# A nanobody against a Dietzia HNH endonuclease family protein

We begin with a nanobody modelled against a largely helical surface of its target, an HNH endonuclease family protein from Dietzia.

The nanobody: QVQLQESGGGSVQAGGSLTLSCAASGYTFSLSHMGWFRQAPGKENEGVAAISRGGDITTYADSVKGRFTISRDNAKDTVYLRMNSLKPEDTAIYYCASIIIDSSLSDYSEYWGQGTQVTVSS

The target: MDRSAAGCEVSTGILVDPYTGRLVDAGVTGVRGIHVDHIYPLAAAWDLGAWRWRPERRAAFANDVDRNLLAVIGSVNSAKGDATPEDWMPPDVARHCFYAARYLTAAIAYGLPVTNADHQVLAKAVSRCPVGD

In silico complex, binder last:
């Protein structure tokens, strides 16, 4: 994440937290209250098979801005920690479809597993996705 | 400042046992995920075993399942590899590694020990 987001402080100021949908005024909260989250947690990835990867692949996963990183409210990120979907989902149910899609996309791109318990939670979340009609 | 020191290597006859230790310092050990790796002469580094930070998830390479046990003691900042029924093919330099993850940032770090030699003679 770009620490120069201080430019949002006054004039552009409003960020939408992807996990809560809350509007965050960076001029009030400060950019330090915004964290970078790994959607598919690094700890889960290590435990479920990334320990076998070459270090270069682990580094690519950890730094994959397009697939696995989000700017989020720091308190929400701290509540998530290293939890997988069985143990944590975004607090706003309206964000569950987004989160599940992003989680599964990261897992597929890197060949990472999804446990049966996580899959059940993610499948329910995907059922909430708008499907065009 | 993070340091990992392996110990417990040595020479043993086939069928014997050794226990490797890896002492960690310079960070909060209980937050790290740990692994043991080995490199035999002329071969690539391969993963042997991995353990979650709480110790509740352990994973092994197929070649060592049933013979090796990874464990950790977070009060002593130490991870162990108990190796039983050793074979000449287990001869290698064994390394411990630590993954330290800051879930609040995109940062993670990998740290590696210097290695300890295990030699298994027939």
């Amino acid at each position: 994440m770009d620490r120069s987001a201080a430019g949002c402080e006054v004039s552009t100021g409003i960020l939408v937290d992807p996990y809560t949908g809350r509007l965050v005024d960076a001029g009030v909260t400060g950019v330090r209250g915004i964290h970078v989250d790994h959607i598919y947690p690094l700890a889960a990835a290590w435990d479920l098979g990334a320990w076998r990867w070459r270090p270069e692949r682990r580094a690519a996963f950890a730094n994959d801005v397009d697939r696995n990183l989000l700017a989020v409210i720091g308190s929400v990120n701290s509540a998530k920690g290293d939890a997988t979907p069985e143990d944590w989902m975004p607090p706003d149910v309206a964000r569950h479809c987004f989160y599940a899609a992003r989680y599964l996309t990261a897992a597929i791109a890197y060949g990472l597993p999804v446990t049966n318990a996580d899959h059940q939670v993610l499948a329910k979340a995907v059922s909430r996705c708008p499907v065009g009609d | 400042q993070v340091q990992l020191q392996e110990s417990g290597g040595g020479s043993v006859q086939a069928g014997g046992s050794l226990t490797l230790s890896c002492a960690a310092s310079g960070y909060t050990f209980s937050l790290s995920h740990m692994g043991w790796f080995r490199q035999a002469p002329g071969k690539e580094n391969e993963g042997v075993a991995a353990i979650s930070r709480g110790g509740d998830i352990t994973t092994y390479a197929d070649s060592v399942k049933g013979r090796f046990t990874i464990s950790r003691d977070n009060a002593k900042d130490t991870v162990y590899l108990r190796m039983n029924s050793l074979k000449p093919e287990d001869t290698a330099i064994y390394y411990c590694a630590s993954i330290i993850i800051d879930s609040s940032l995109s940062d993670y770090s990998e740290y590696w020990g210097q290695g300890t030699q295990v030699t298994v003679s027939s």

Every structure and outcome here is a computer prediction, and nothing has been measured experimentally. Numbering runs sequentially along each chain, not by an antibody scheme.

At the center, the nanobody's H33, F37 and I99 gather around target W46. On one side, CDR2 meets target D47 and W51; on the other, CDR3 covers L42 and A43 and reaches V36 and N77. Binder E44, R53 and E110 form salt bridges with target R54, D82 and R58, respectively.

We mutate only the nanobody, comparing each variant with the reference, the best design so far.

## CDR3 and CDR2 along the target's helices

Take Y108->D, in CDR3, where the tyrosine rests against target L42 and A62. The variant underperforms in silico, and we keep the starting design. It cannot be placed reliably on the target; perhaps a carboxylate is costly beside those nonpolar side chains.

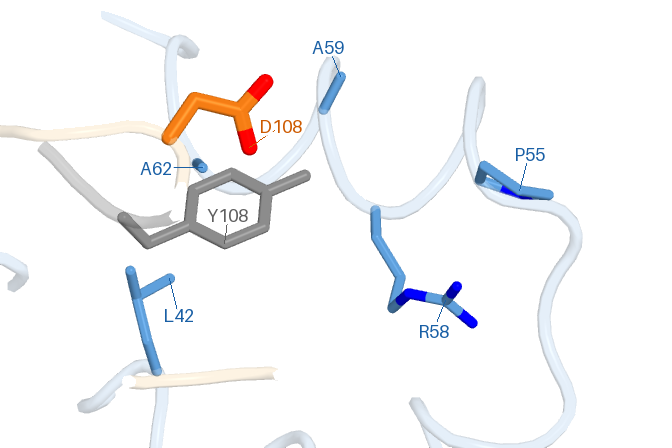
Y108->D overlaid on the earlier pose near target L42 and A62, with the old side chain gray, the new one orange and target residues blue. The close-ups each come from a single predicted structure, whose polar contacts are dashed; only those that persist from model to model count as bonds in the text.

In CDR2, S52->Y replaces a serine that just grazes target D47. The calculation disfavors it and finds no dependable binding arrangement. There may be too little room for a ring.

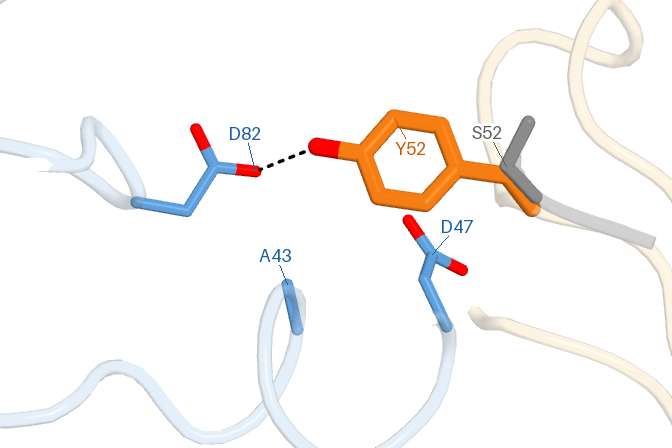
S52->Y beside target A43, D47 and D82.

S104->F puts a ring in CDR3, where the serine brushes target H35 and N77. This is expected to reduce affinity. The new contacts are uncertain, but a purely hydrophobic group may suit these polar neighbors poorly.

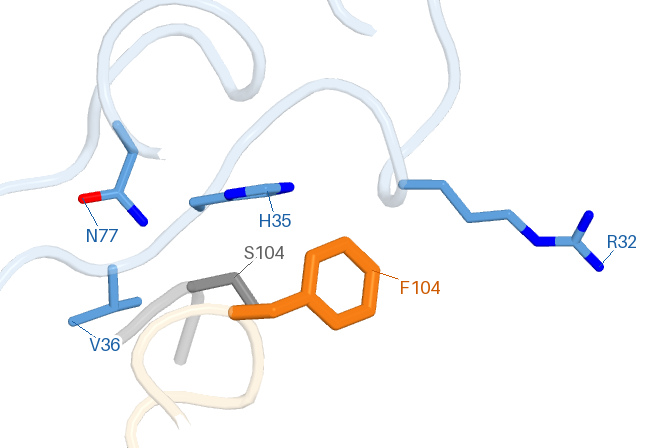
S104->F with target R32, H35, V36 and N77.

Now I99->Y, at a CDR3 isoleucine lying against target W46. This variant outperforms the start in silico and becomes the reference. The tyrosine keeps W46 and also reaches target R58, and its ring plausibly gives the tryptophan a broader partner.

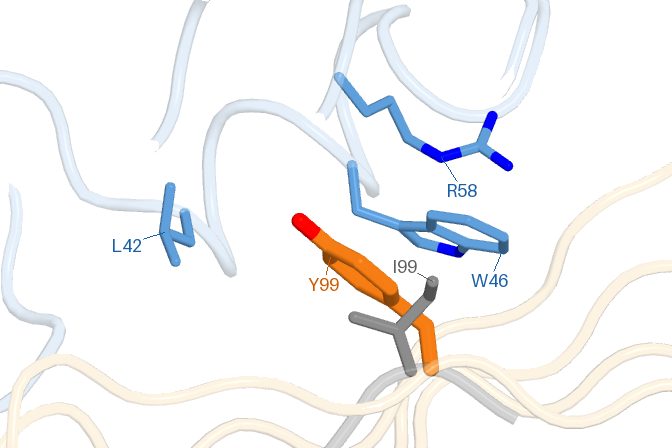
I99->Y among target L42, W46 and R58.

S52->A removes only the hydroxyl from that serine at the edge of target D47. The calculation strongly disfavors it, leaving its placement unresolved. Since alanine and tyrosine both lose, the small polar serine may support the loop's shape; its faint target contact does not explain such a loss.

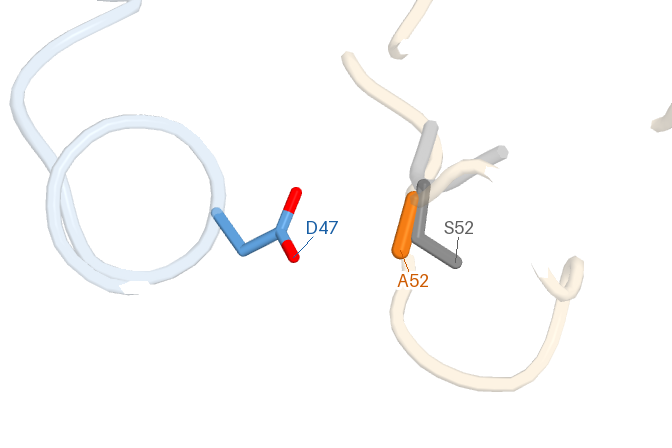
S52->A next to target D47.

With Y99->L, we exchange the ring touching target W46 and R58 for a branched aliphatic chain. Affinity is expected to fall sharply. No trustworthy pose emerges, but the result fits a preference for an aromatic residue here.

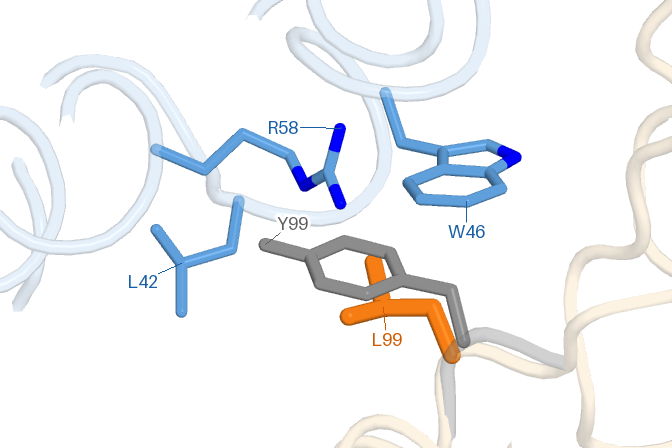
Y99->L with target L42, W46 and R58.

Y108->M offers target L42 and A62 a flexible nonpolar chain in place of their tyrosine neighbor. It underperforms badly in silico, with no well-defined complex. Hydrophobic character alone apparently does not satisfy this position.

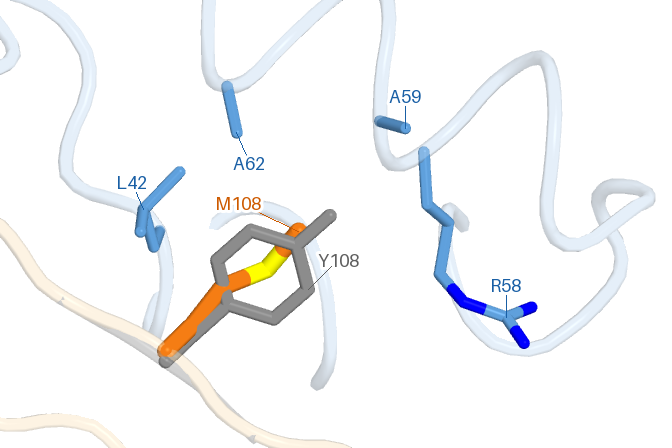
Y108->M near target L42, R58, A59 and A62.

## Around target L42, W46 and W51

In CDR1, G35->T adds a side chain where glycine makes only glancing contact with target W46. The calculation disfavors it. Without a reliable pose, we can only suspect that threonine crowds the tryptophan.

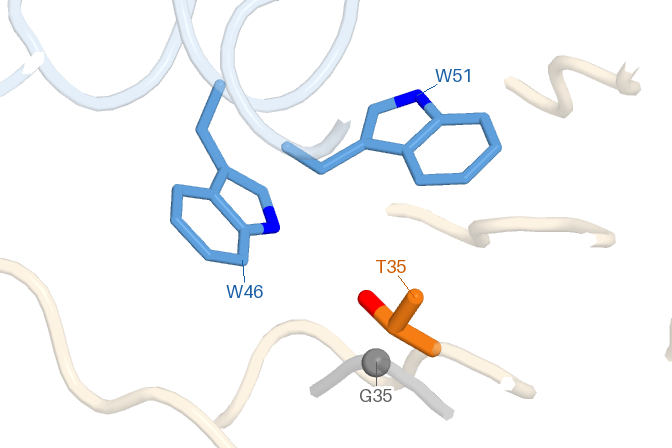
G35->T beside target W46 and W51.

Next is I101->W, at the CDR3 isoleucine nestled against target L42 and A43. Predicted affinity drops steeply, and the binding geometry becomes uncertain. An indole is probably too bulky for this spot on the helix.

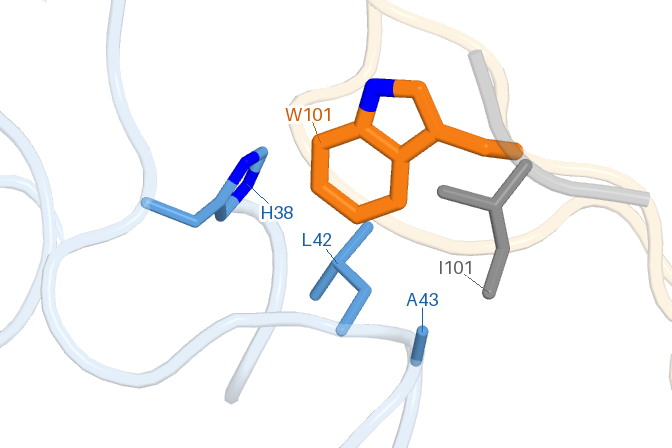
I101->W overlaid on the earlier pose, with target H38, L42 and A43.

We now pair I101->Y with E110->D, changing both that isoleucine and the CDR3 glutamate that bridges to target R58. The pair is heavily disfavored by the calculation and cannot be positioned with confidence. The ring might crowd the helix, or the shorter acid might miss the arginine; this variant cannot separate them.

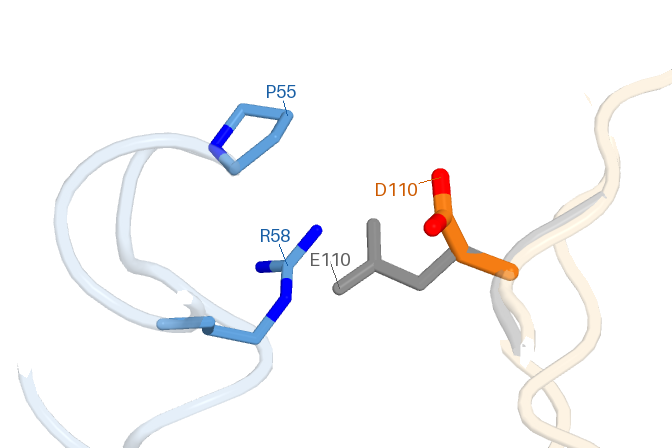
E110->D overlaid on the earlier pose, with target P55 and R58.

A50->V enlarges the CDR2 alanine that sits against target W51. In silico it underperforms by a wide margin. Its contacts are unresolved, though a snug fit against the tryptophan could leave no space for branching.

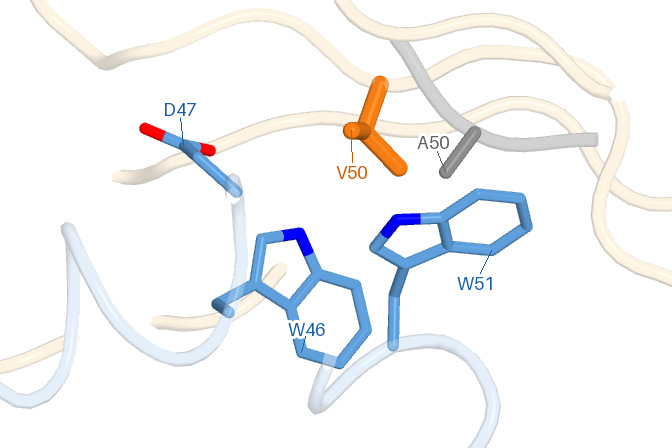
A50->V near target W46, D47 and W51.

## Target D47 and its neighbors

Our reference still carries only I99->Y. In CDR1, H33->R replaces a histidine that touches target A43 and W46 and hydrogen-bonds to D47. The mutation is expected to enhance affinity, and we carry it forward. Arginine lies along the same residues and forms a salt bridge with D47. That charge pairing seems to outweigh losses elsewhere: binder R53 leaves target D82, and binder I57 leaves D47.

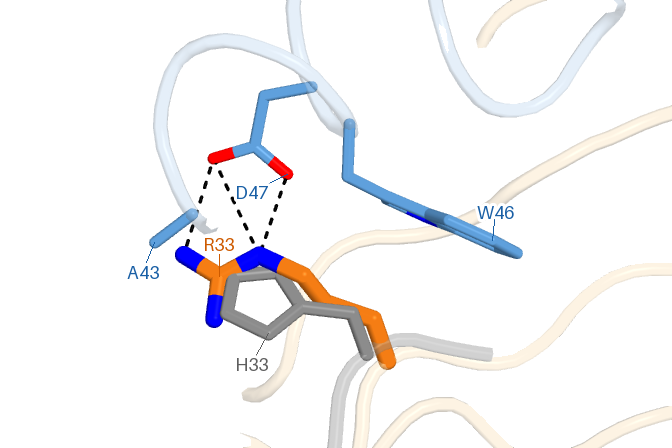
H33->R with target A43, W46 and D47.

Now combine R33->H, at that salt bridge, with Y99->F, at a tyrosine whose steady partner in this reference is target W46. The calculation disfavors the combination. Histidine returns to a hydrogen bond with D47, binder R53 and I57 regain their contacts, and phenylalanine keeps W46. Losing the D47 salt bridge probably hurts, but the missing hydroxyl may contribute too.

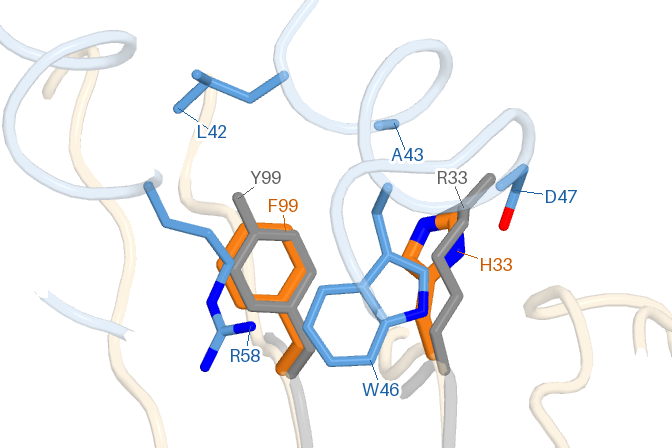
R33->H and Y99->F among target A43, W46, D47 and R58.

## CDR3 across the strand and helices

L105->G strips the side chain from a CDR3 leucine that has no consistent partner on the target. The calculation favors it, making it the new reference. The glycine backbone hydrogen-bonds to target H38, and the backbone of binder S104 gains a bond to target N77. Glycine's flexibility likely lets the loop settle closer.

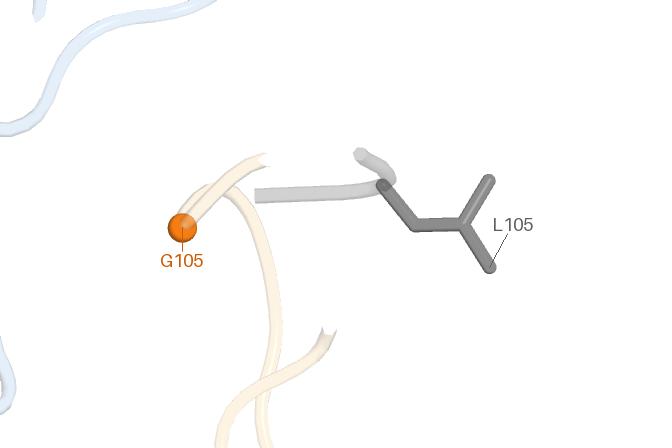
L105->G, with the earlier binder overlaid on the variant's pose and no target residue near enough to draw.

Here is Y99->F by itself, removing the hydroxyl from the ring against target W46. It underperforms in silico, so tyrosine stays. Phenylalanine still touches W46, which suggests the hydroxyl matters in a way the contacts do not reveal.

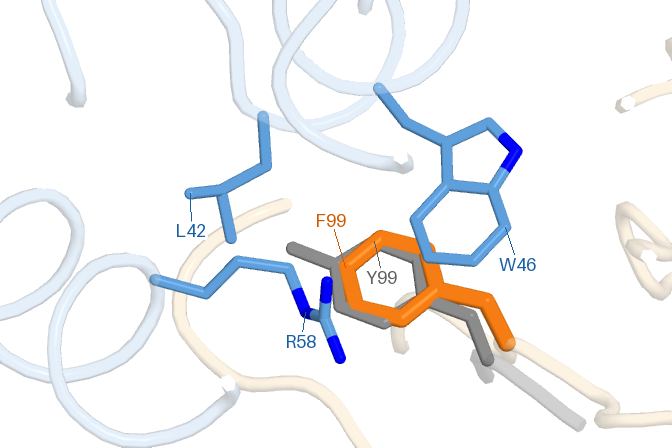
Y99->F beside target L42, W46 and R58.

T59->A and S104->R come together: the CDR2 threonine leans on target W51, while the serine's backbone bonds to target N77. The pair is expected to enhance affinity, and both mutations join the reference. Alanine keeps W51. Arginine keeps the N77 bond while lying against target H35 and hydrogen-bonding to it, although binder F37 loses a contact with W51. A long polar chain may suit H35, but neither mutation can claim the gain alone.

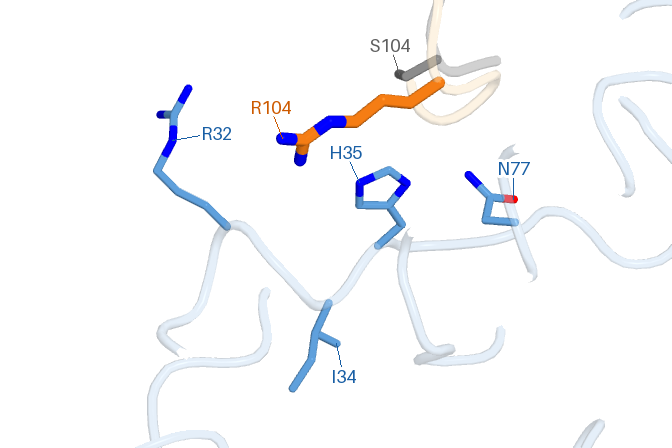
S104->R with target R32, I34, H35 and N77.

Y108->A trims a tyrosine that by now touches target R3, A5, L42 and A62, and hydrogen-bonds to R3 and the backbone of target A59. Predicted affinity is essentially unchanged, and the reference stands. Alanine only skims L42; binder Y99 regains target R58, while binder S106 loses its bond to the backbone of target V36. The contacts do not explain this tolerance. Aspartate and methionine were tried in earlier backgrounds, so the altered loop may depend less on this ring, or those residues may bring their own penalties.

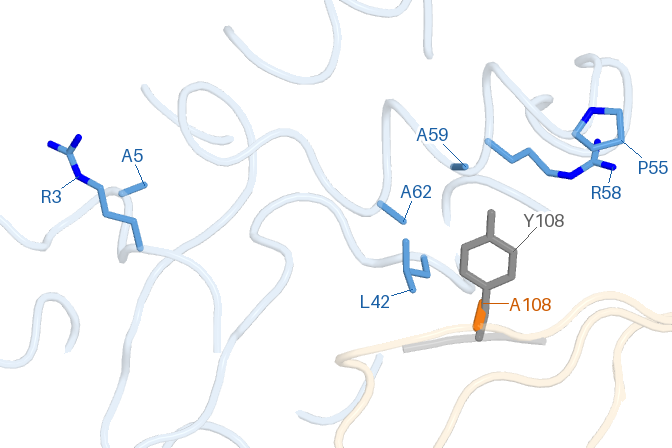
Y108->A among target R3, A5, L42, A59 and A62.

Consider I101->Y alone, replacing the isoleucine against target L42 and A43. The calculation strongly disfavors it. Tyrosine keeps both neighbors and adds target W46, but binder R104 and S106 lose their hydrogen bonds to target N77 and V36. As we suspected for tryptophan, extra bulk probably displaces the loop.

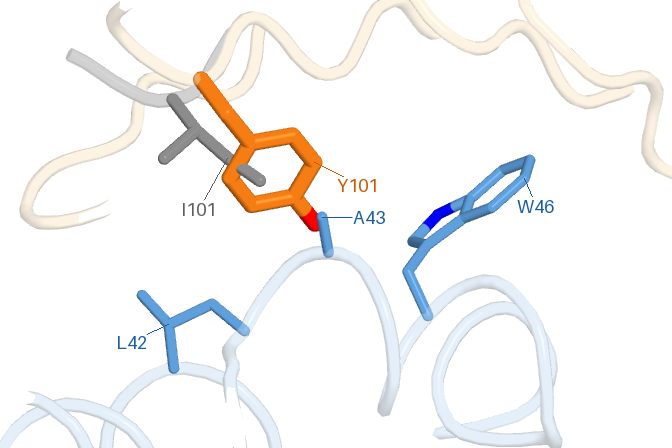
I101->Y against target L42, A43 and W46.

## The interface as a whole

The best design carries H33->R, T59->A, I99->Y, S104->R and L105->G. It far outperforms the start in silico, and its interface is confidently predicted.

Its sequence: QVQLQESGGGSVQAGGSLTLSCAASGYTFSLSRMGWFRQAPGKENEGVAAISRGGDITAYADSVKGRFTISRDNAKDTVYLRMNSLKPEDTAIYYCASYIIDSRGSDYSEYWGQGTQVTVSS

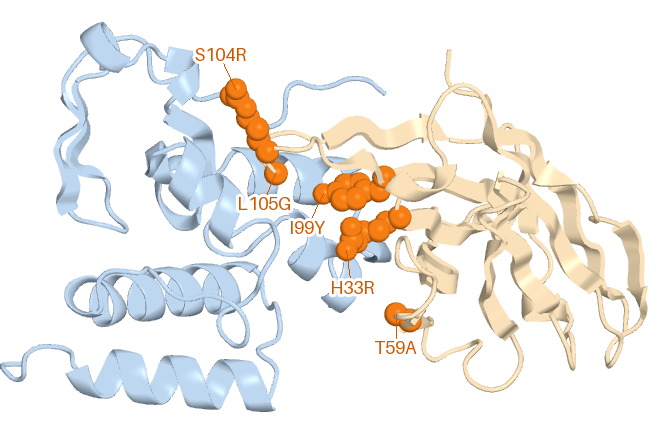
The final complex, with the target pale blue, the binder pale orange and side chains that differ from the start as orange spheres.

So what does this target want? At the central helix, the predictions favor arginine at binder position 33 to pair with target D47, tyrosine at 99 against W46, and a compact isoleucine at 101 over L42 and A43. Nearby, they favor keeping binder G35, A50 and S52 as they are.

Along the target's strand, they favor glycine at binder position 105, whose backbone bonds to target H38. Binder R104 against target H35 and binder A59 against target W51 are supported only as a pair. Binder E44 and E110 retain salt bridges to target R54 and R58, though neither is tested alone. Binder residues 106 to 108 also engage the target's N-terminal loop, yet alanine does about as well as tyrosine at 108 in this design.

The predictions argue against large rings at binder position 101, added bulk at 35 or 50, alanine or tyrosine at 52, and loss of the ring or hydroxyl at 99. In the backgrounds tried, they also disfavor phenylalanine at 104 and aspartate or methionine at 108.